# Designing a minibinder for a halobacterial output domain protein

The target is the Halobacterial output domain-containing protein from Halapricum salinum.

Target sequence: MSKSIGAPDIVLKQQYLPMNDIKLKASIPSDTLRKYFQLAPSGPLTLKISEHTVKFVTKGVTTKAIFDLTKYLTSSPDRAETEQVYNLYPLTEVICKFPSVGEIELLINENLIGFRYSFSNNVGSLHHYQRSK

Starting binder sequence: MKEKVEKVLEQAKESIKKGKKVKIKLRKRKKGKKKEDEDDILAQLEFTFDPKKNEEEAKEQLEIFMEMILEIIEEEDDEAEFELKVEEID

The two are predicted to dock like this:
Amino acid sequence: MSKSIGAPDIVLKQQYLPMNDIKLKASIPSDTLRKYFQLAPSGPLTLKISEHTVKFVTKGVTTKAIFDLTKYLTSSPDRAETEQVYNLYPLTEVICKFPSVGEIELLINENLIGFRYSFSNNVGSLHHYQRSK
Amino acid sequence: MKEKVEKVLEQAKESIKKGKKVKIKLRKRKKGKKKEDEDDILAQLEFTFDPKKNEEEAKEQLEIFMEMILEIIEEEDDEAEFELKVEEID
Repeated sequence: MSKSIGAPDIVLKQQYLPMNDIKLKASIPSDTLRKYFQLAPSGPLTLKISEHTVKFVTKGVTTKAIFDLTKYLTSSPDRAETEQVYNLYPLTEVICKFPSVGEIELLINENLIGFRYSFSNNVGSLHHYQRSK
Repeated sequence: MKEKVEKVLEQAKESIKKGKKVKIKLRKRKKGKKKEDEDDILAQLEFTFDPKKNEEEAKEQLEIFMEMILEIIEEEDDEAEFELKVEEID
């Protein structure tokens, strides 16, 4: 126990605010998610949860891209029909510039979408949280 | 804001040199709100850089990250405010 070691002040507040009451978790291969974002048109990202599927949907002016992430779920969410919308920016920039060699953890609660992963052989890690529209 | 980003980068590089982990947080919130109002947070990015395994790679990734942060801050419209914070972790 060394002197002057302080606990990170912001961790306590962020641990309670961003990721309490998680409704859905998934583990998605980084390459798979990046390919979807590279093909998706510019525009809002919609998360659609239904009885049998969980999907990302993006719509552009003339195009539409759908990513079915059902097989990547690591939790059993309540299957109430829901729809949440998020901005893609800056999410696509972050994932493209700091790709994981493995999987990206997706976390969803009532108001937030969160992404967590390690990059560059565990030299760094990322937690990205974004409020729904 | 460019000056603040450069200051954070220099502080982070010094901490990496000492073998310390560095956490950098970028928080986006609605312009004109009081800073104690957490409900106005629109997005938050938290990066941790750990020099223990490879100090030089940690510094390289940190530089790439800070360039990206500058791009994000400069690209966003004038309806948002950004807070950038650096923290040394033992």

All structures and binding changes here are computational predictions, and none has been confirmed by experiment.

## The second strand and second helix

The first mutant combines T48→H and D90→I in the binder, and predicted binding is unchanged. Position 48, on the second strand, keeps its backbone hydrogen bond to the target's S125, a bond that needs no particular side chain. At the binder's tail, position 90 gives up a faint contact with target S2. Neither mutation is kept.

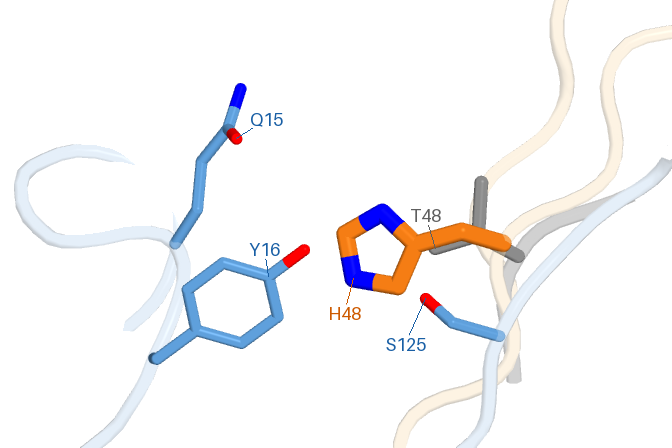
T48→H near target Q15, Y16 and S125, with the old side chain gray, the new one orange and target residues blue. Only one of the repeated predictions is pictured each time, with dashes for its possible hydrogen bonds; the description keeps to bonds found in a majority of the models.

With E71→M, computed binding goes down. On the binder's second helix, E71 forms a salt bridge with the target's K97, while also lying near the like-charged E93. Neutral methionine only grazes K97, which suggests that the salt bridge is worth more than the repulsion costs. The glutamate stays.

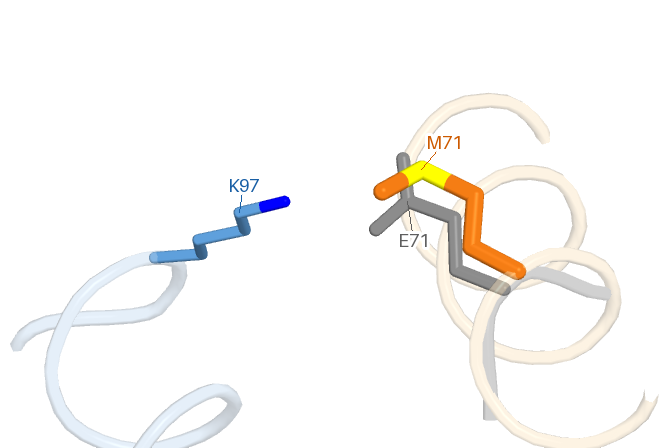
E71→M beside target K97.

The pair K53→F and I64→E underperforms in silico and is dropped. The new loop phenylalanine rests against target N122, and the binder shifts. Helix position 64 still meets the target's F98, but now sets a charge against that aromatic ring. This is a plausible penalty, though the two mutations cannot be separated.

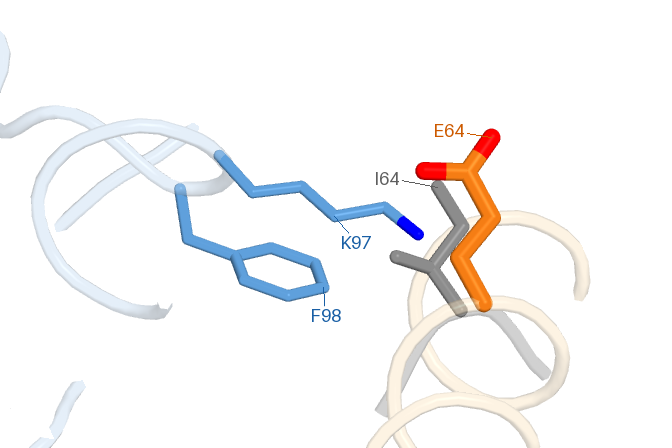
I64→E beside target K97 and F98.

Q61→I is predicted to be helpful, and this mutant becomes the best design so far. The helix glutamine lay against target F119 and S120, whereas isoleucine contacts both F98 and F119. The binder resettles, bringing its F65 against target L126. A branched hydrocarbon probably suits this oily patch better than a polar amide does.

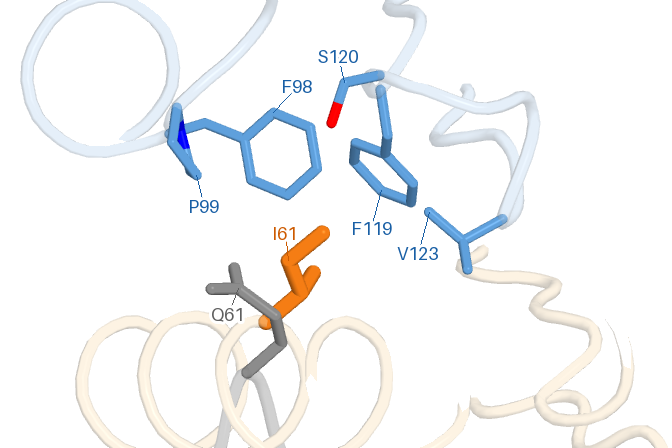
Q61→I among target F98, P99, F119, S120 and V123.

## The third strand and nearby positions

Adding E46→Q and L84→M leaves computed binding about level, so both are set aside. Position 46 holds its backbone bond to target H127 with or without a charge. On the binder's third strand, leucine 84 had no consistent target contact, and methionine only brushes the target's I5 and L12.

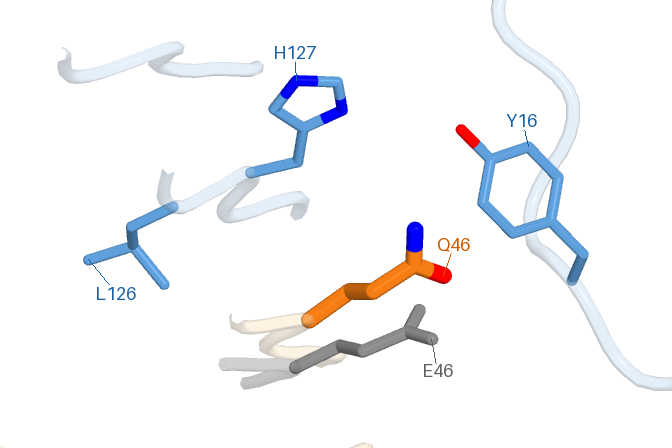
E46→Q near target Y16, L126 and H127.

D39→E is predicted to be harmless but brings no gain, and is not adopted. Either acid in this binder loop makes only glancing contact with the target's R131. The extra reach of glutamate does not produce a steady salt bridge.

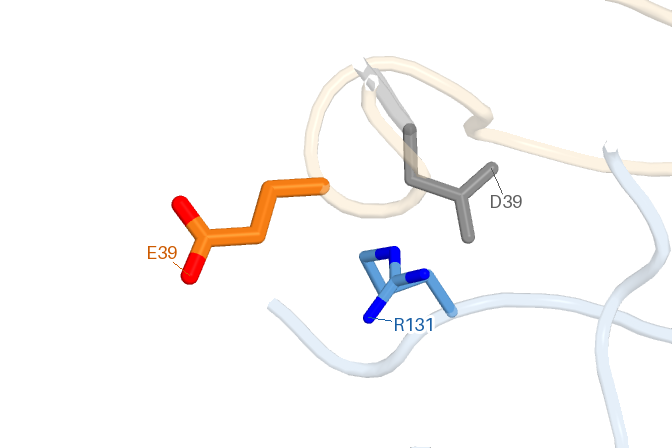
D39→E near target R131, with the old binder overlaid on the new pose.

For L84→F, predicted binding is again unchanged, and leucine stays. The larger ring just skims target P8 and I10. Elsewhere, binder V8, K53 and E83 pick up contacts, while F65 loses target L126. Position 84 seems too peripheral for these hydrophobic swaps to matter.

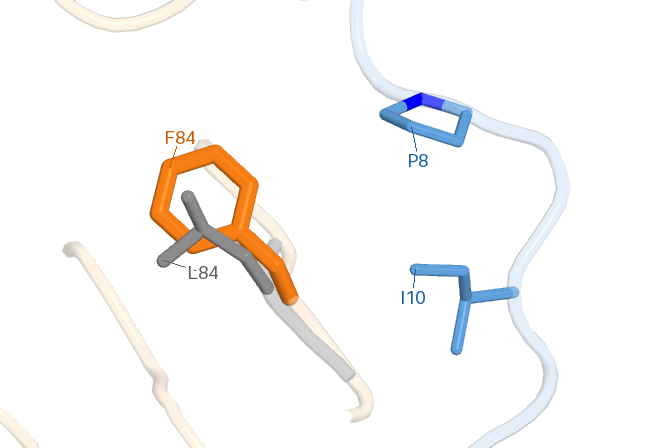
L84→F near target P8 and I10, with the old binder overlaid on the new pose.

Together, I72→K and E83→Q reduce predicted binding and are discarded. On the second helix, isoleucine 72 nestles against the target's Y89 and P90. Lysine keeps Y89 and forms a salt bridge with target E93, but loses P90. Position 83 has no lasting target contact in either form, so the lost nonpolar fit at 72 is the likelier cause.

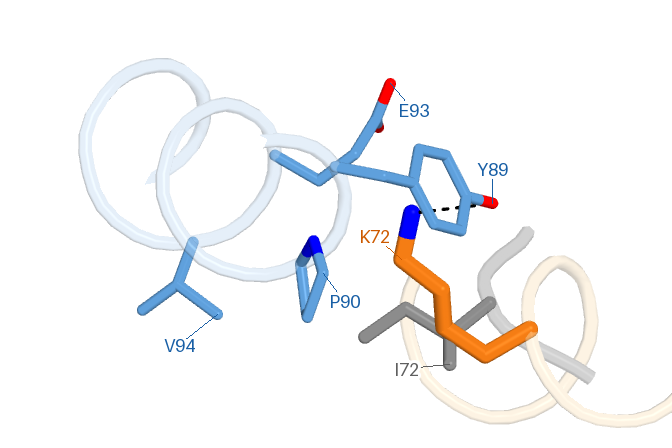
I72→K among target Y89, P90, E93 and V94.

## Along the paired strands

Q44→N sends computed binding sharply down, and is rejected. Asparagine, one methylene shorter than glutamine, keeps the backbone bond to target Y129 and even packs against that residue. Binder F65 loses target L126, but that also happened with L84→F at no predicted cost. The contacts do not explain so large a drop, although asparagine's weaker preference for strands may contribute.

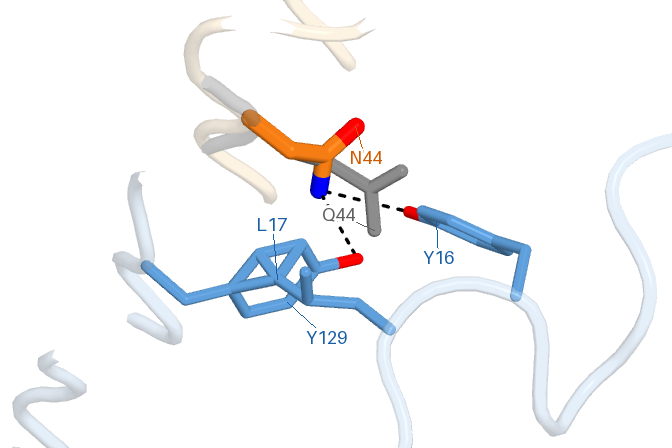
Q44→N near target Y16, L17 and Y129.

The mutant with L42→I and E87→D performs about the same as the best design so far in silico, and is not retained. Position 42 keeps its backbone bond to target R131, and neither acid at 87 engages the target consistently. Binder Q44 gains a contact with target Y16, to no evident benefit.

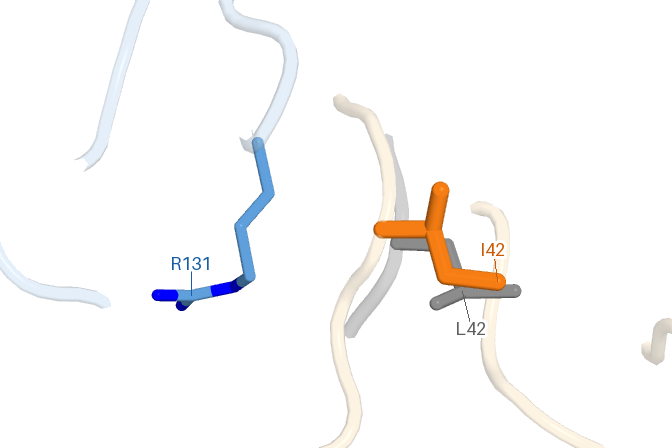
L42→I beside target R131.

With L45→E, predicted binding holds steady, so leucine remains for now. Leucine packs against the target's L126 and H128. Glutamate keeps H128 and hydrogen-bonds to it, but lets go of L126. The binder also shifts, gaining contacts elsewhere while its E57 loses a hydrogen bond to target N121. These gains and losses may roughly cancel.

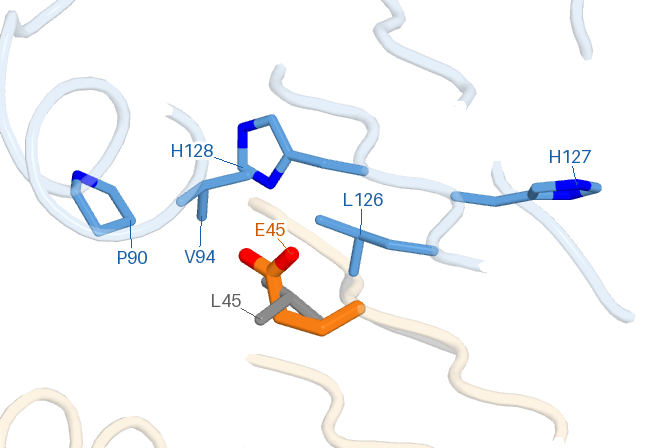
L45→E among target P90, V94, L126, H127 and H128.

E46→R with E57→L makes little difference to computed binding, and neither goes forward. Arginine retains the backbone bond to target H127, adds another hydrogen bond to it and leans on target Y16. On the helix, leucine 57 still touches target V123 but cannot make glutamate's hydrogen bonds to S120 and N121. One mutation could be masking the other.

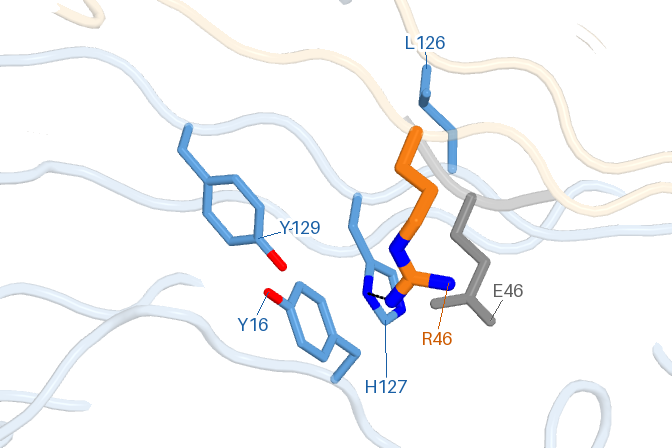
E46→R near target Y16, L126, H127 and Y129.

The combination of L45→R and A58→I is predicted to be harmful and is left behind. Arginine hydrogen-bonds to target H128 and reaches V94, but gives up L126. Isoleucine 58 presses on target V123, which alanine hardly reached. Meanwhile, binder F65 loses target L126, M68 loses V94 and E57 loses N121. The added bulk at either position may be crowding the helix out of these contacts.

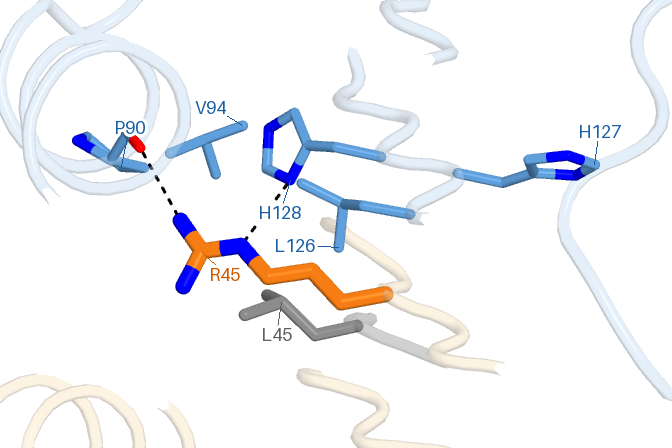
L45→R among target P90, V94, L126, H127 and H128.

The mutant carrying Q44→E and L45→T outperforms the best design so far in silico and takes its place. Glutamate 44 preserves glutamine's length and the backbone bond to target Y129. Threonine 45 hydrogen-bonds to target H128 while still packing against L126, a contact that glutamate and arginine both surrendered. The binder shifts, and its E57 loses the bond to target N121. Small, strand-friendly threonine looks well matched to this half-polar spot, but the gain belongs to the pair.

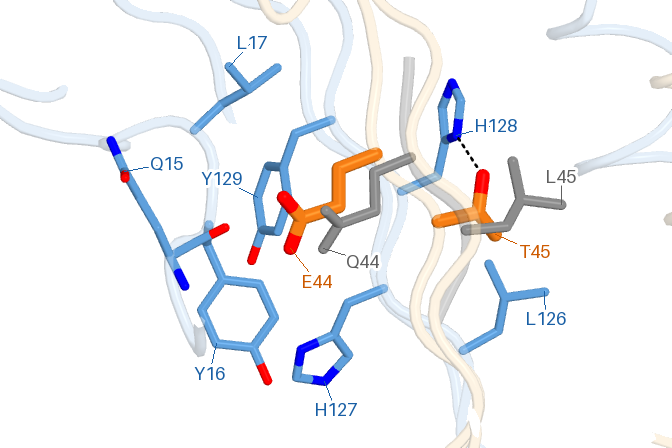
Q44→E and L45→T near target Q15, Y16, L17, L126, H127, H128 and Y129.

## The end of the second strand and its loop

Computed binding goes up with F49→L, which joins the best design so far. In this background, both phenylalanine and leucine make only light contact with the target's V123 and G124, so the contacts offer no explanation. The smaller side chain may simply let the binder's strand and helix sit together more comfortably.

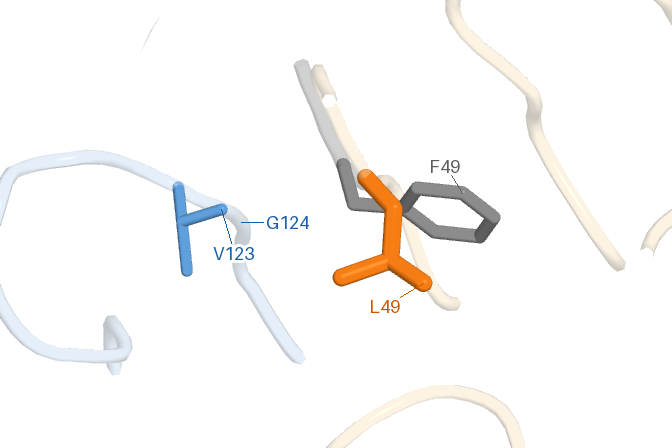
F49→L beside target V123 and G124.

K53→R leaves predicted binding where it was, and lysine is retained. Arginine keeps the positive charge but trades lysine's packing against target V123 for a passing contact with N121, while binder E38 picks up target Y16. The lysine contact appears dispensable.

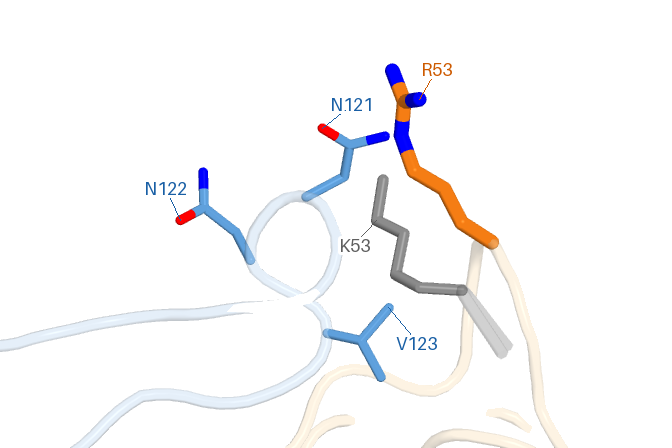
K53→R near target N121, N122 and V123.

T48→I has no appreciable effect on computed binding and is not kept. The backbone bond to target S125 persists, as it did with histidine, and neighbouring binder L49 settles against target V123. Position 48 seems to contribute mainly through its backbone.

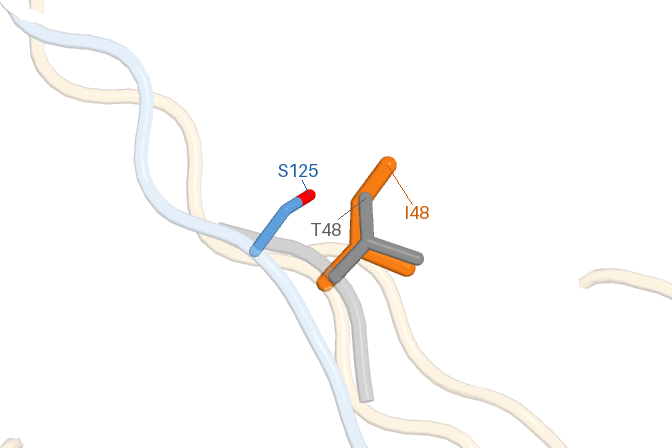
T48→I beside target S125.

## What this target wants from a binder

The best design overall carries Q44→E, L45→T, F49→L and Q61→I. Its predicted binding is greatly improved over the start, and its interface is modelled with confidence.

Final binder sequence: MKEKVEKVLEQAKESIKKGKKVKIKLRKRKKGKKKEDEDDILAETEFTLDPKKNEEEAKEILEIFMEMILEIIEEEDDEAEFELKVEEID

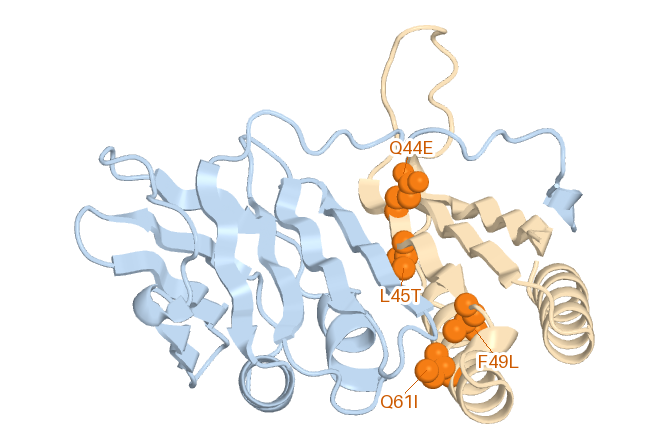
The whole final complex, with the target pale blue, the binder pale orange and side chains that differ from the start as orange spheres.

The predictions favor a binder that pairs a strand with the target's own. Binder positions 42, 44, 46, 48 and 50 make backbone bonds to target R131, Y129, H127, S125 and V123. Positions 42, 46 and 48 tolerate the substitutions tried, whereas 44 fares well with glutamine or, alongside T45, glutamate. Threonine at 45 serves both target L126 and H128, and leucine is preferred to phenylalanine at 49.

Beside the strand, the models favor nonpolar cover for the target's F98, F119 and L126, supplied by binder F47, I61, I64, F65 and M68. Isoleucine at 61 has the clearest support, since it was tested alone. Further along the helix, they favor an acid at 71 facing target K97 and a hydrophobic residue at 72 against P90. The binder's third strand also meets the target's N-terminal segment in the final model, although mutations tried there in earlier designs brought no predicted gain.

Above all, the predictions argue against asparagine at 44, and also against losing the acid at 71. Charges at 64 or 72, and arginine at 45 with added bulk at 58, look unfavorable too, though each was seen only in a double mutant. A new hydrogen bond or salt bridge is no guarantee of better computed binding when it displaces existing packing.